The binder covers a patch of its target where one face of a helix lies beside short strands and loops, mixing hydrophobic side chains with charged ones. The target is an ENTH domain-containing protein from Bacillaceae, possibly a single domain of it, and the binder is a 125-residue nanobody with three binding loops, CDR1 to CDR3.

Target sequence: METASVLTNLERKIITIIQHHNKRGRSTSLRELKMRLSHEESKIQSTIEDLIKREWIKIHENEWTVVKKLF

Starting nanobody: QVQLVESGGGLVQAGGSLRLSCAASGRDFIIILMGWFRQAPGKEREFVAAIWWGSGETYYADSVKGRFTISRDNAKNTVYLQMNSLKPEDTAVYYCAAAGGGSYDPSSTESYAYWGQGTQVTVSS

Co-folded model of the target and the binder:
């Protein structure tokens, strides 16, 4: 089981944004992440894929949901 | 709403080839993981191949490894299954699937929330 201490800054920022949206009942889009995070879209997408594989995020009804909360 | 539409199925002789396509459509649909499954009469749906959209990492069932190739075209939101050296045991309805379940096992049906209608592949001896 992974803890938050092994996350990169990009990973933490992605999870933080998704967790805040989850709390407010709102979706997170790839477009929003691209605009907020100053990374190439391909890097953001591959990072999300890795977070899904590592069970930090899941997909539910075409929305990203945090599995392991940071806060 | 997400729609997946398969095409390319048909009748082919053993040793032949077919290429299946699956076009994904829907506003704000995020493609993450797509796969192909198949179901022969009287059998459970079985995993064939899967691809991670961003990285392009692929997975194959042992029974098709070396004969089938999954690929994608990002611009067309389309995944392909190139099937070579077809055998009668490859006869099945082939289903395209897209992630949206709670699992990350590319070979598990539970990883996929969206499914196409299926396309028939028949391999004659």
């Amino acid at each position: 089981m992974e803890t938050a201490s092994v996350l990169t800054n990009l990973e933490r920022k992605i999870i933080t944004i998704i967790q805040h949206h989850n709390k407010r009942g709102r979706s997170t889009s790839l477009r929003e992440l691209k605009m907020r995070l100053s990374h190439e879209e391909s890097k953001i997408q591959s990072t999300i894929e890795d977070l899904i594989k590592r069970e930090w995020i899941k997909i539910h009804e075409n929305e990203w949901t945090v599995v392991k909360k940071l806060f | 709403q997400v729609q997946l539409v398969e095409s390319g199925g048909g009748l082919v002789q053993a040793g032949g080839s077919l290429r299946l396509s699956c076009a994904a459509s829907g506003r704000d649909f995020i493609i993450i993981l797509m796969g192909w499954f198949r179901q022969a009469p009287g059998k459970e749906r079985e995993f064939v191949a899967a691809i991670w959209w961003g990285s392009g990492e692929t997975y194959y069932a042992d029974s098709v490894k070396g004969r089938f190739t999954i690929s994608r075209d990002n611009a067309k939101n389309t995944v392909y299954l190139q099937m070579n050296s077809l055998k009668p045991e490859d006869t099945a309805v082939y289903y395209c699937a897209a992630a949206g379940g709670g699992s990350y096992d590319p070979s598990s049906t539970e990883s996929y929330a969206y499914w196409g209608q299926g396309t028939q592949v028949t391999v004659s001896s």

All structures and outcomes here are computed predictions, untested by experiment. Numbering runs sequentially along each chain and follows no antibody scheme. Each round edits the baseline, the best design so far, and is compared with it.

## Round 1: positions 101 and 104

CDR3 takes G to M at position 101 and Y to D at position 104. G101 grazes target I59, while Y104 rests on target K53 and E55 and hydrogen-bonds to E55. What's the binding outcome?

Prediction: A reduction, so the baseline stays. The variant has no reliable pose. Aspartate may repel target E55, or methionine may crowd the loop.

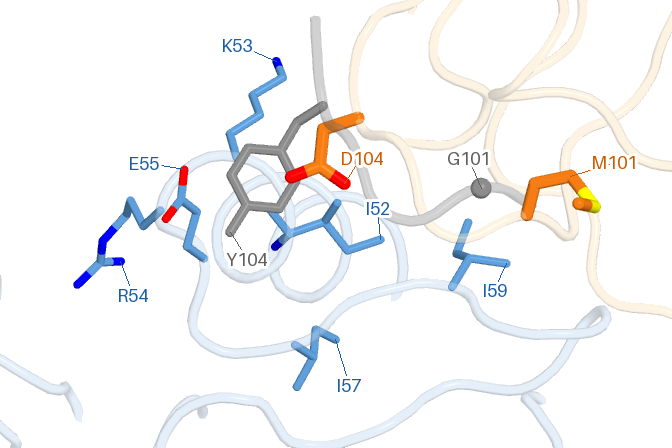
The edits at 101 and 104 near target K53, E55 and I59, with old side chains gray, new ones orange and target residues blue. In every panel, a dashed line is a polar contact in that particular model; some don't hold up in repeat predictions, and the text doesn't count them.

## Round 2: positions 52 and 54

CDR2 takes W to K at position 52 and G to N at position 54. W52 lies against target E49 and K53, and the G54 backbone hydrogen-bonds to E49. Is this binder weaker or stronger?

Prediction: Weaker, and the edits are dropped. Its placement is uncertain. Lysine may be a poor substitute for a broad ring beside positively charged target K53.

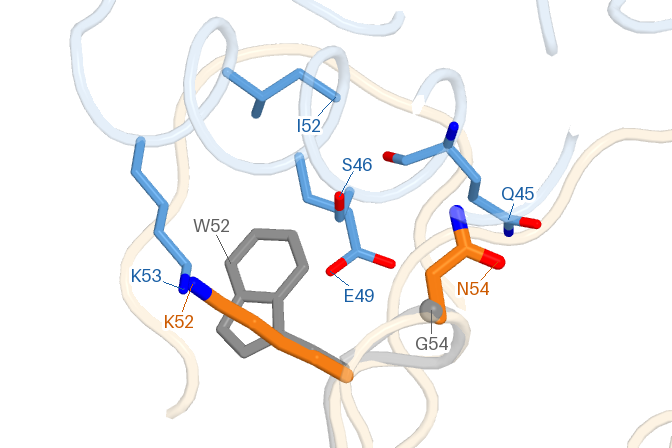
The edits at 52 and 54, overlaid on the baseline pose near target E49 and K53.

## Round 3: positions 32 and 54

The edits are I to F at position 32, in CDR1, and G to N at position 54. I32 touches target I59 and W64, and the G54 backbone bonds to target E49. True or false: the variant binds less tightly than the baseline?

Prediction: False; it binds far more tightly and becomes the baseline. F32 keeps the isoleucine's partners and adds target Q45, I48, E49 and I52. N54 retains the backbone bond, lies against target Q45, S46 and E49, and adds hydrogen bonds to Q45 and E49. Binder I30 and W52 gain contacts, while F29 and I31 lose some. The ring probably fills space between helix and strands while the amide secures the polar helix surface, but neither edit can be credited alone.

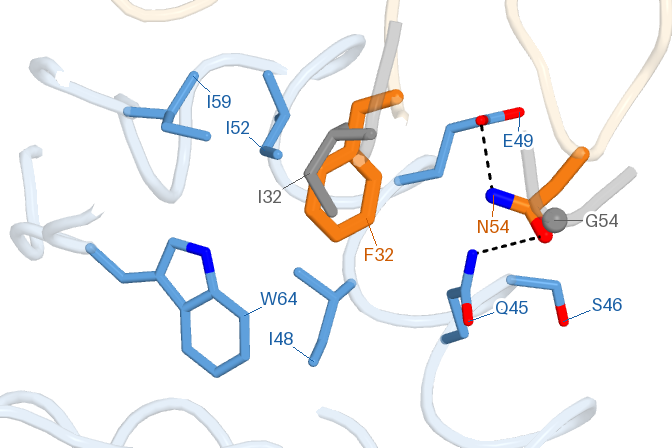
The edits at 32 and 54 among target Q45, E49, I52, I59 and W64.

## Round 4: positions 29 and 101

F to N at position 29 accompanies G to L at position 101. F29 only brushes target N62, as G101 does target I59 and H60. How would this change the interaction?

Prediction: It would weaken it greatly, so the baseline holds. No dependable pose emerges. Such light contacts don't explain the loss, though either residue may support its loop's shape.

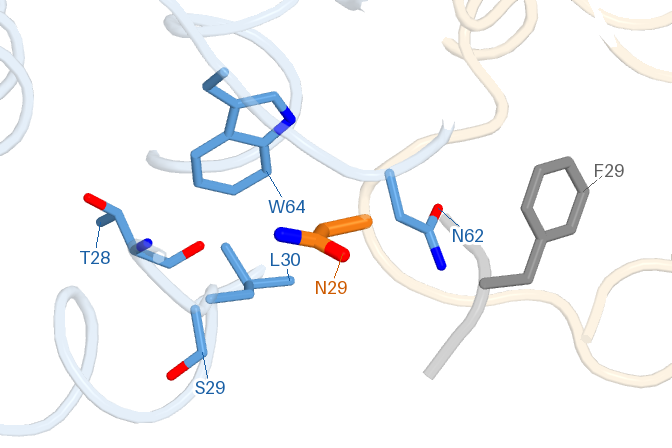
F to N at position 29, overlaid on the baseline pose near target L30, N62 and W64.

## Round 5: positions 57 and 104

The binder takes E to D at position 57 and Y to V at position 104. E57 forms a salt bridge with target K53, and Y104 now touches target I52, E55 and K58. What's the outcome for binding?

Prediction: An improvement, and both edits carry forward. D57 keeps the salt bridge, and V104 keeps target I52 and E55 but leaves K58. No new contact explains the gain; perhaps shorter side chains do the same work with less strain.

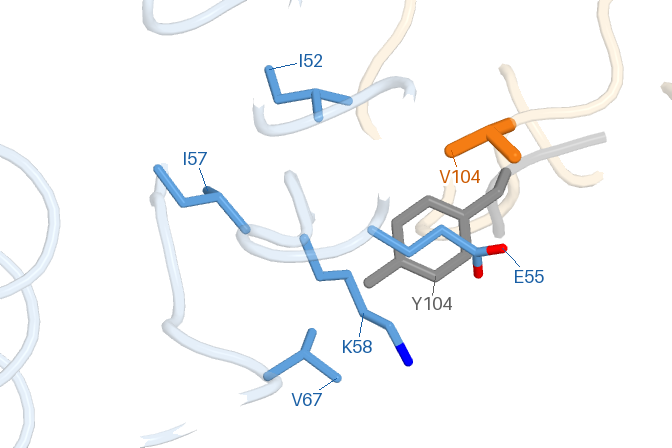
Y to V at position 104 beside target I52, E55 and K58.

## Round 6: positions 28 and 30

CDR1 takes D to E at position 28 and I to F at position 30. The D28 backbone hydrogen-bonds to target N62, and I30 sits against target L30, Q45 and W64. Weaker or stronger?

Prediction: Much weaker, and neither edit is kept. E28 scarcely reaches target N62, and F30 retains only target L30. Binder F32 and W52 lose contacts, and G102 loses a backbone bond to target I59. A rigid ring at 30 may fit badly enough to disturb the other loops.

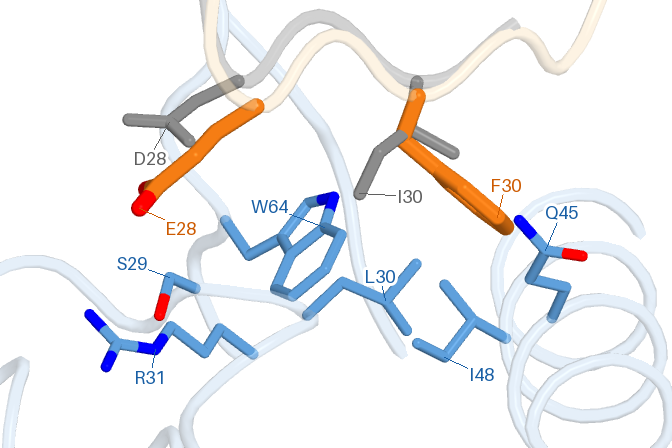
The edits at 28 and 30, with target L30, Q45 and W64.

## Round 7: positions 30 and 52

I to S at position 30 comes with W to F at position 52. I30 contacts target L30, Q45 and W64, while W52 covers target E49, I52 and K53. True or false: this variant binds less tightly?

Prediction: True, far less tightly, so the baseline stands. The binder cannot be placed with confidence. Both edits shrink side chains that lie against the target, probably sacrificing hydrophobic contact.

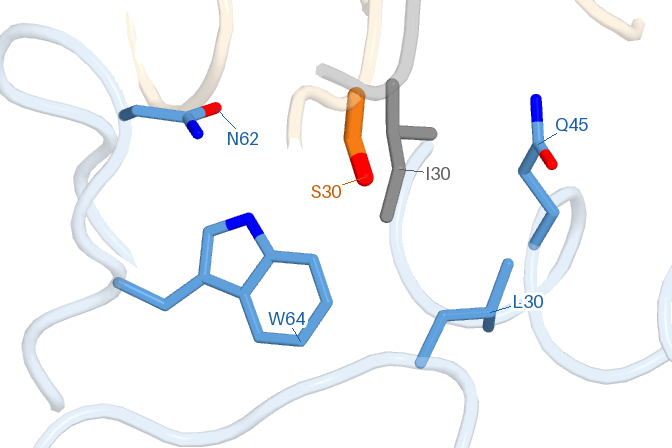
I to S at position 30, overlaid on the baseline pose near target L30, Q45 and W64.

## Round 8: positions 55 and 101

The edits are S to G at position 55 and G to Y at position 101. S55 hydrogen-bonds to target E49 and K53, and G101 skims target I59 and H60. How would the interaction respond?

Prediction: It would weaken sharply, and the edits are discarded. The pose is unresolved. Losing the serine hydroxyl may cost hydrogen bonds, and tyrosine, like methionine and leucine, may be too large for position 101.

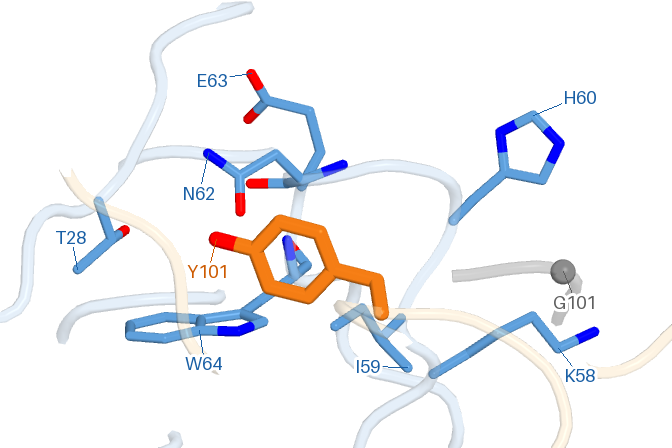
G to Y at position 101, overlaid on the baseline pose near target I59 and H60.

## Round 9: positions 30 and 100

I to V at position 30 joins G to D at position 100. I30 meets target L30, Q45 and W64, and G100 shares a backbone-to-backbone hydrogen bond with target E61. What happens to binding?

Prediction: A large reduction, leaving the baseline unchanged. V30 makes only glancing contacts. D100 touches target I59 and H60 and bonds to the backbone of E61 and N62, but the original bond goes, and binder F32, V104 and A113 lose contacts. Valine may be too short, and aspartate may displace CDR3.

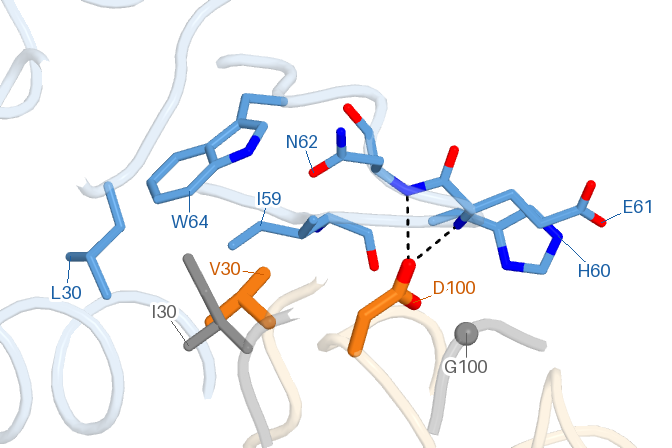
The edits at 30 and 100 near target L30, E61 and W64, with the baseline overlaid on the new pose.

## Round 10: positions 57 and 114

The binder takes D to L at position 57 and Y to T at position 114. D57 pairs with target K53, while Y114 leans on target E61 and hydrogen-bonds to the N62 backbone. Is binding weaker or stronger?

Prediction: Far weaker, so both edits are dropped. No trustworthy pose results. Leucine cannot form a salt bridge and threonine lacks tyrosine's reach, and either could account for the loss.

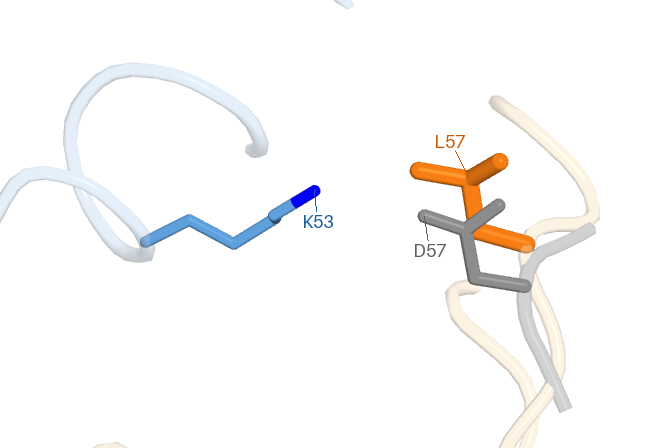
D to L at position 57 beside target K53.

## Round 11: positions 102 and 104

CDR3 takes G to E at position 102 and V to Y at position 104. G102 bonds backbone to backbone with target I59, and V104 touches target I52 and E55. True or false: the variant holds the target less tightly?

Prediction: True, by a wide margin, and the baseline remains. Y104 regains target K58, but E102 loses the backbone bond and merely grazes target H60, while binder A113 leaves target E61. Since earlier baselines accommodate Y104, glutamate seems the larger problem.

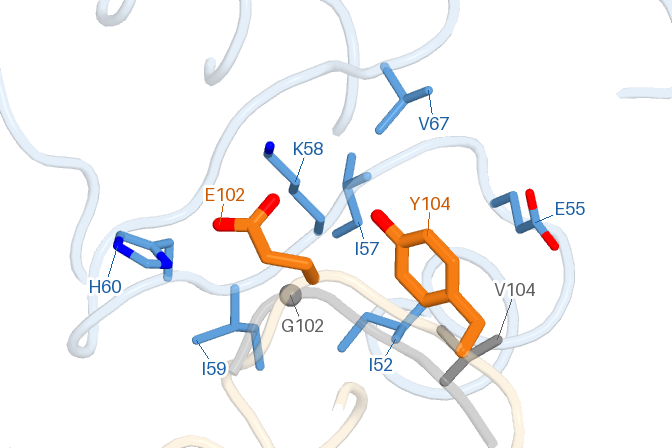
The edits at 102 and 104 near target E55, K58, I59 and H60.

## Round 12: positions 32 and 100

F to H at position 32 accompanies G to Y at position 100. F32 spans target Q45, I48, E49, I52, I59 and W64, and G100 bonds to the backbone of target E61. What would this do to the interaction?

Prediction: It would weaken it severely, so neither edit stays. The binder's position is uncertain. Polar histidine may suit this largely hydrophobic patch poorly, and tyrosine may keep the backbones apart.

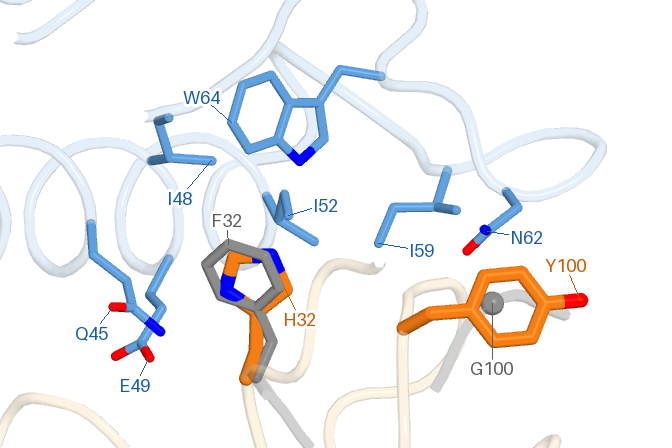
The edits at 32 and 100, with target I48, I52, I59 and W64.

## Round 13: positions 31 and 100

The edits are I to V at position 31 and G to A at position 100. In this baseline, the I31 backbone hydrogen-bonds to target Q45, and the G100 backbone to target E61. What's the binding outcome?

Prediction: A large reduction, and the baseline holds. The pose shifts: V31 has no stable contact, A100 trades its bond for contact with target I59, and binder I30 and F32 lose packing. Even a methyl group at 100 may be too much, although that edit is never tried alone.

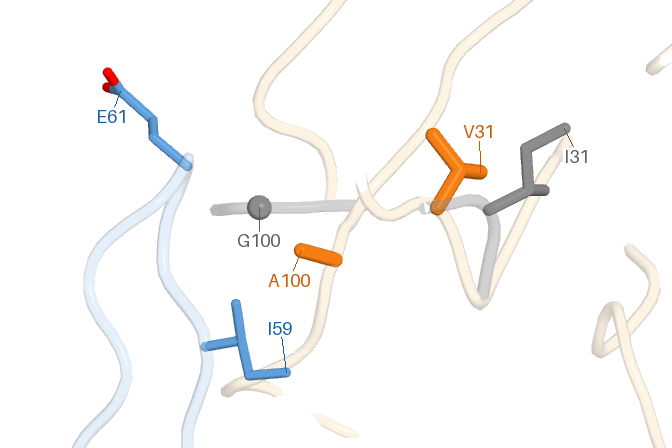
The edits at 31 and 100, with target I59 and E61 and the baseline overlaid on the new pose.

## Round 14: positions 55 and 57

CDR2 takes S to N at position 55 and D to E at position 57. S55 hydrogen-bonds to target E49 and K53, and D57 forms a salt bridge with that lysine. Weaker or stronger?

Prediction: Much weaker, and the edits are set aside. There is no convincing pose. Glutamate forms the bridge in earlier baselines, so suspicion falls more on asparagine, which may not reproduce serine's bonding geometry.

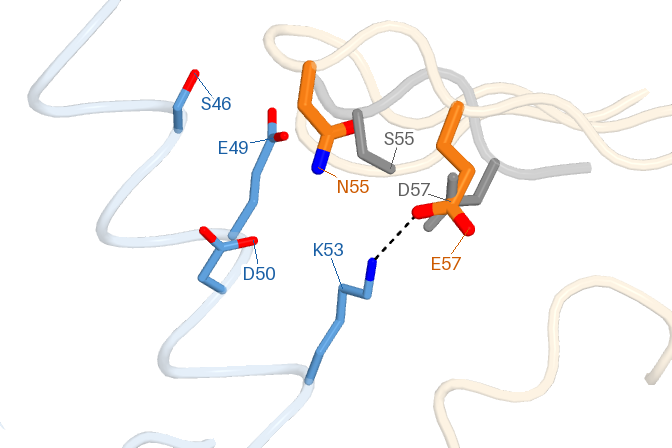
The edits at 55 and 57 beside target E49 and K53.

## Round 15: positions 31 and 54

I to A at position 31 comes with N to K at position 54. The I31 backbone bonds to target Q45, while N54 lies along the target helix, hydrogen-bonding to Q45 and E49. True or false: binding is looser than the baseline's?

Prediction: True, so the baseline stays. A31 hardly meets target Q45, and binder F32 loses it. K54 keeps the packing and the backbone bond to target E49, but swaps the amide's hydrogen bonds for one to target S42, possibly a poor exchange.

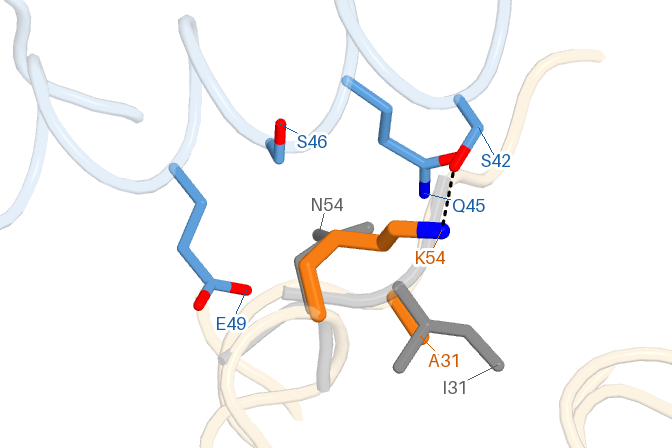
The edits at 31 and 54 near target S42, Q45, S46 and E49.

## Round 16: positions 30 and 99

The binder takes I to M at position 30 and A to N at position 99. I30 rests on target L30, Q45 and W64, and A99 brushes target E61. How would this change the interaction?

Prediction: It would strengthen it, and both edits are kept. M30 holds the same partners and adds target I48, although binder F32 gives up target Q45, I48 and W64. N99 makes no lasting contact. Long, flexible methionine may fit where phenylalanine, serine and valine do not, though an indirect effect of N99 remains possible.

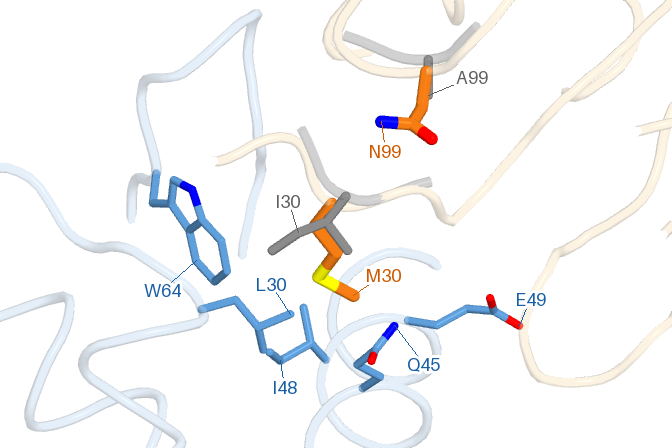
The edits at 30 and 99, with target L30, Q45, I48 and W64.

## What this target wants

The best design overall combines the edits of rounds 3, 5 and 16. It has a confidently modelled interface and is predicted to bind far better than the start.

Final nanobody: QVQLVESGGGLVQAGGSLRLSCAASGRDFMIFLMGWFRQAPGKEREFVAAIWWNSGDTYYADSVKGRFTISRDNAKNTVYLQMNSLKPEDTAVYYCAANGGGSVDPSSTESYAYWGQGTQVTVSS

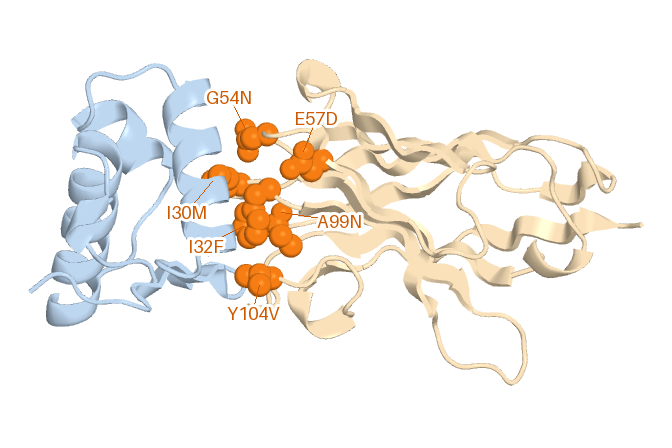
The final complex, with the target pale blue, the binder pale orange and side chains that differ from the start as orange spheres.

In CDR1, the predictions favor hydrophobic side chains of particular shapes: flexible methionine at 30 against target L30, I48 and W64, and phenylalanine at 32 against target I52 and I59. In CDR2, they favor tryptophan at 52 over target E49 and K53, hydrogen-bonding asparagine at 54 and serine at 55, and aspartate at 57 to pair with K53. In CDR3, they favor glycine at 100, bonded to the backbone of target E61, and compact valine at 104 against target I52 and E55.

The predictions disfavor adding side chains at binder glycines 100 to 102, putting polar residues at 30, 32 or 52, and removing the charge at 57. Because every edit comes paired with another, these single-position preferences remain inferences.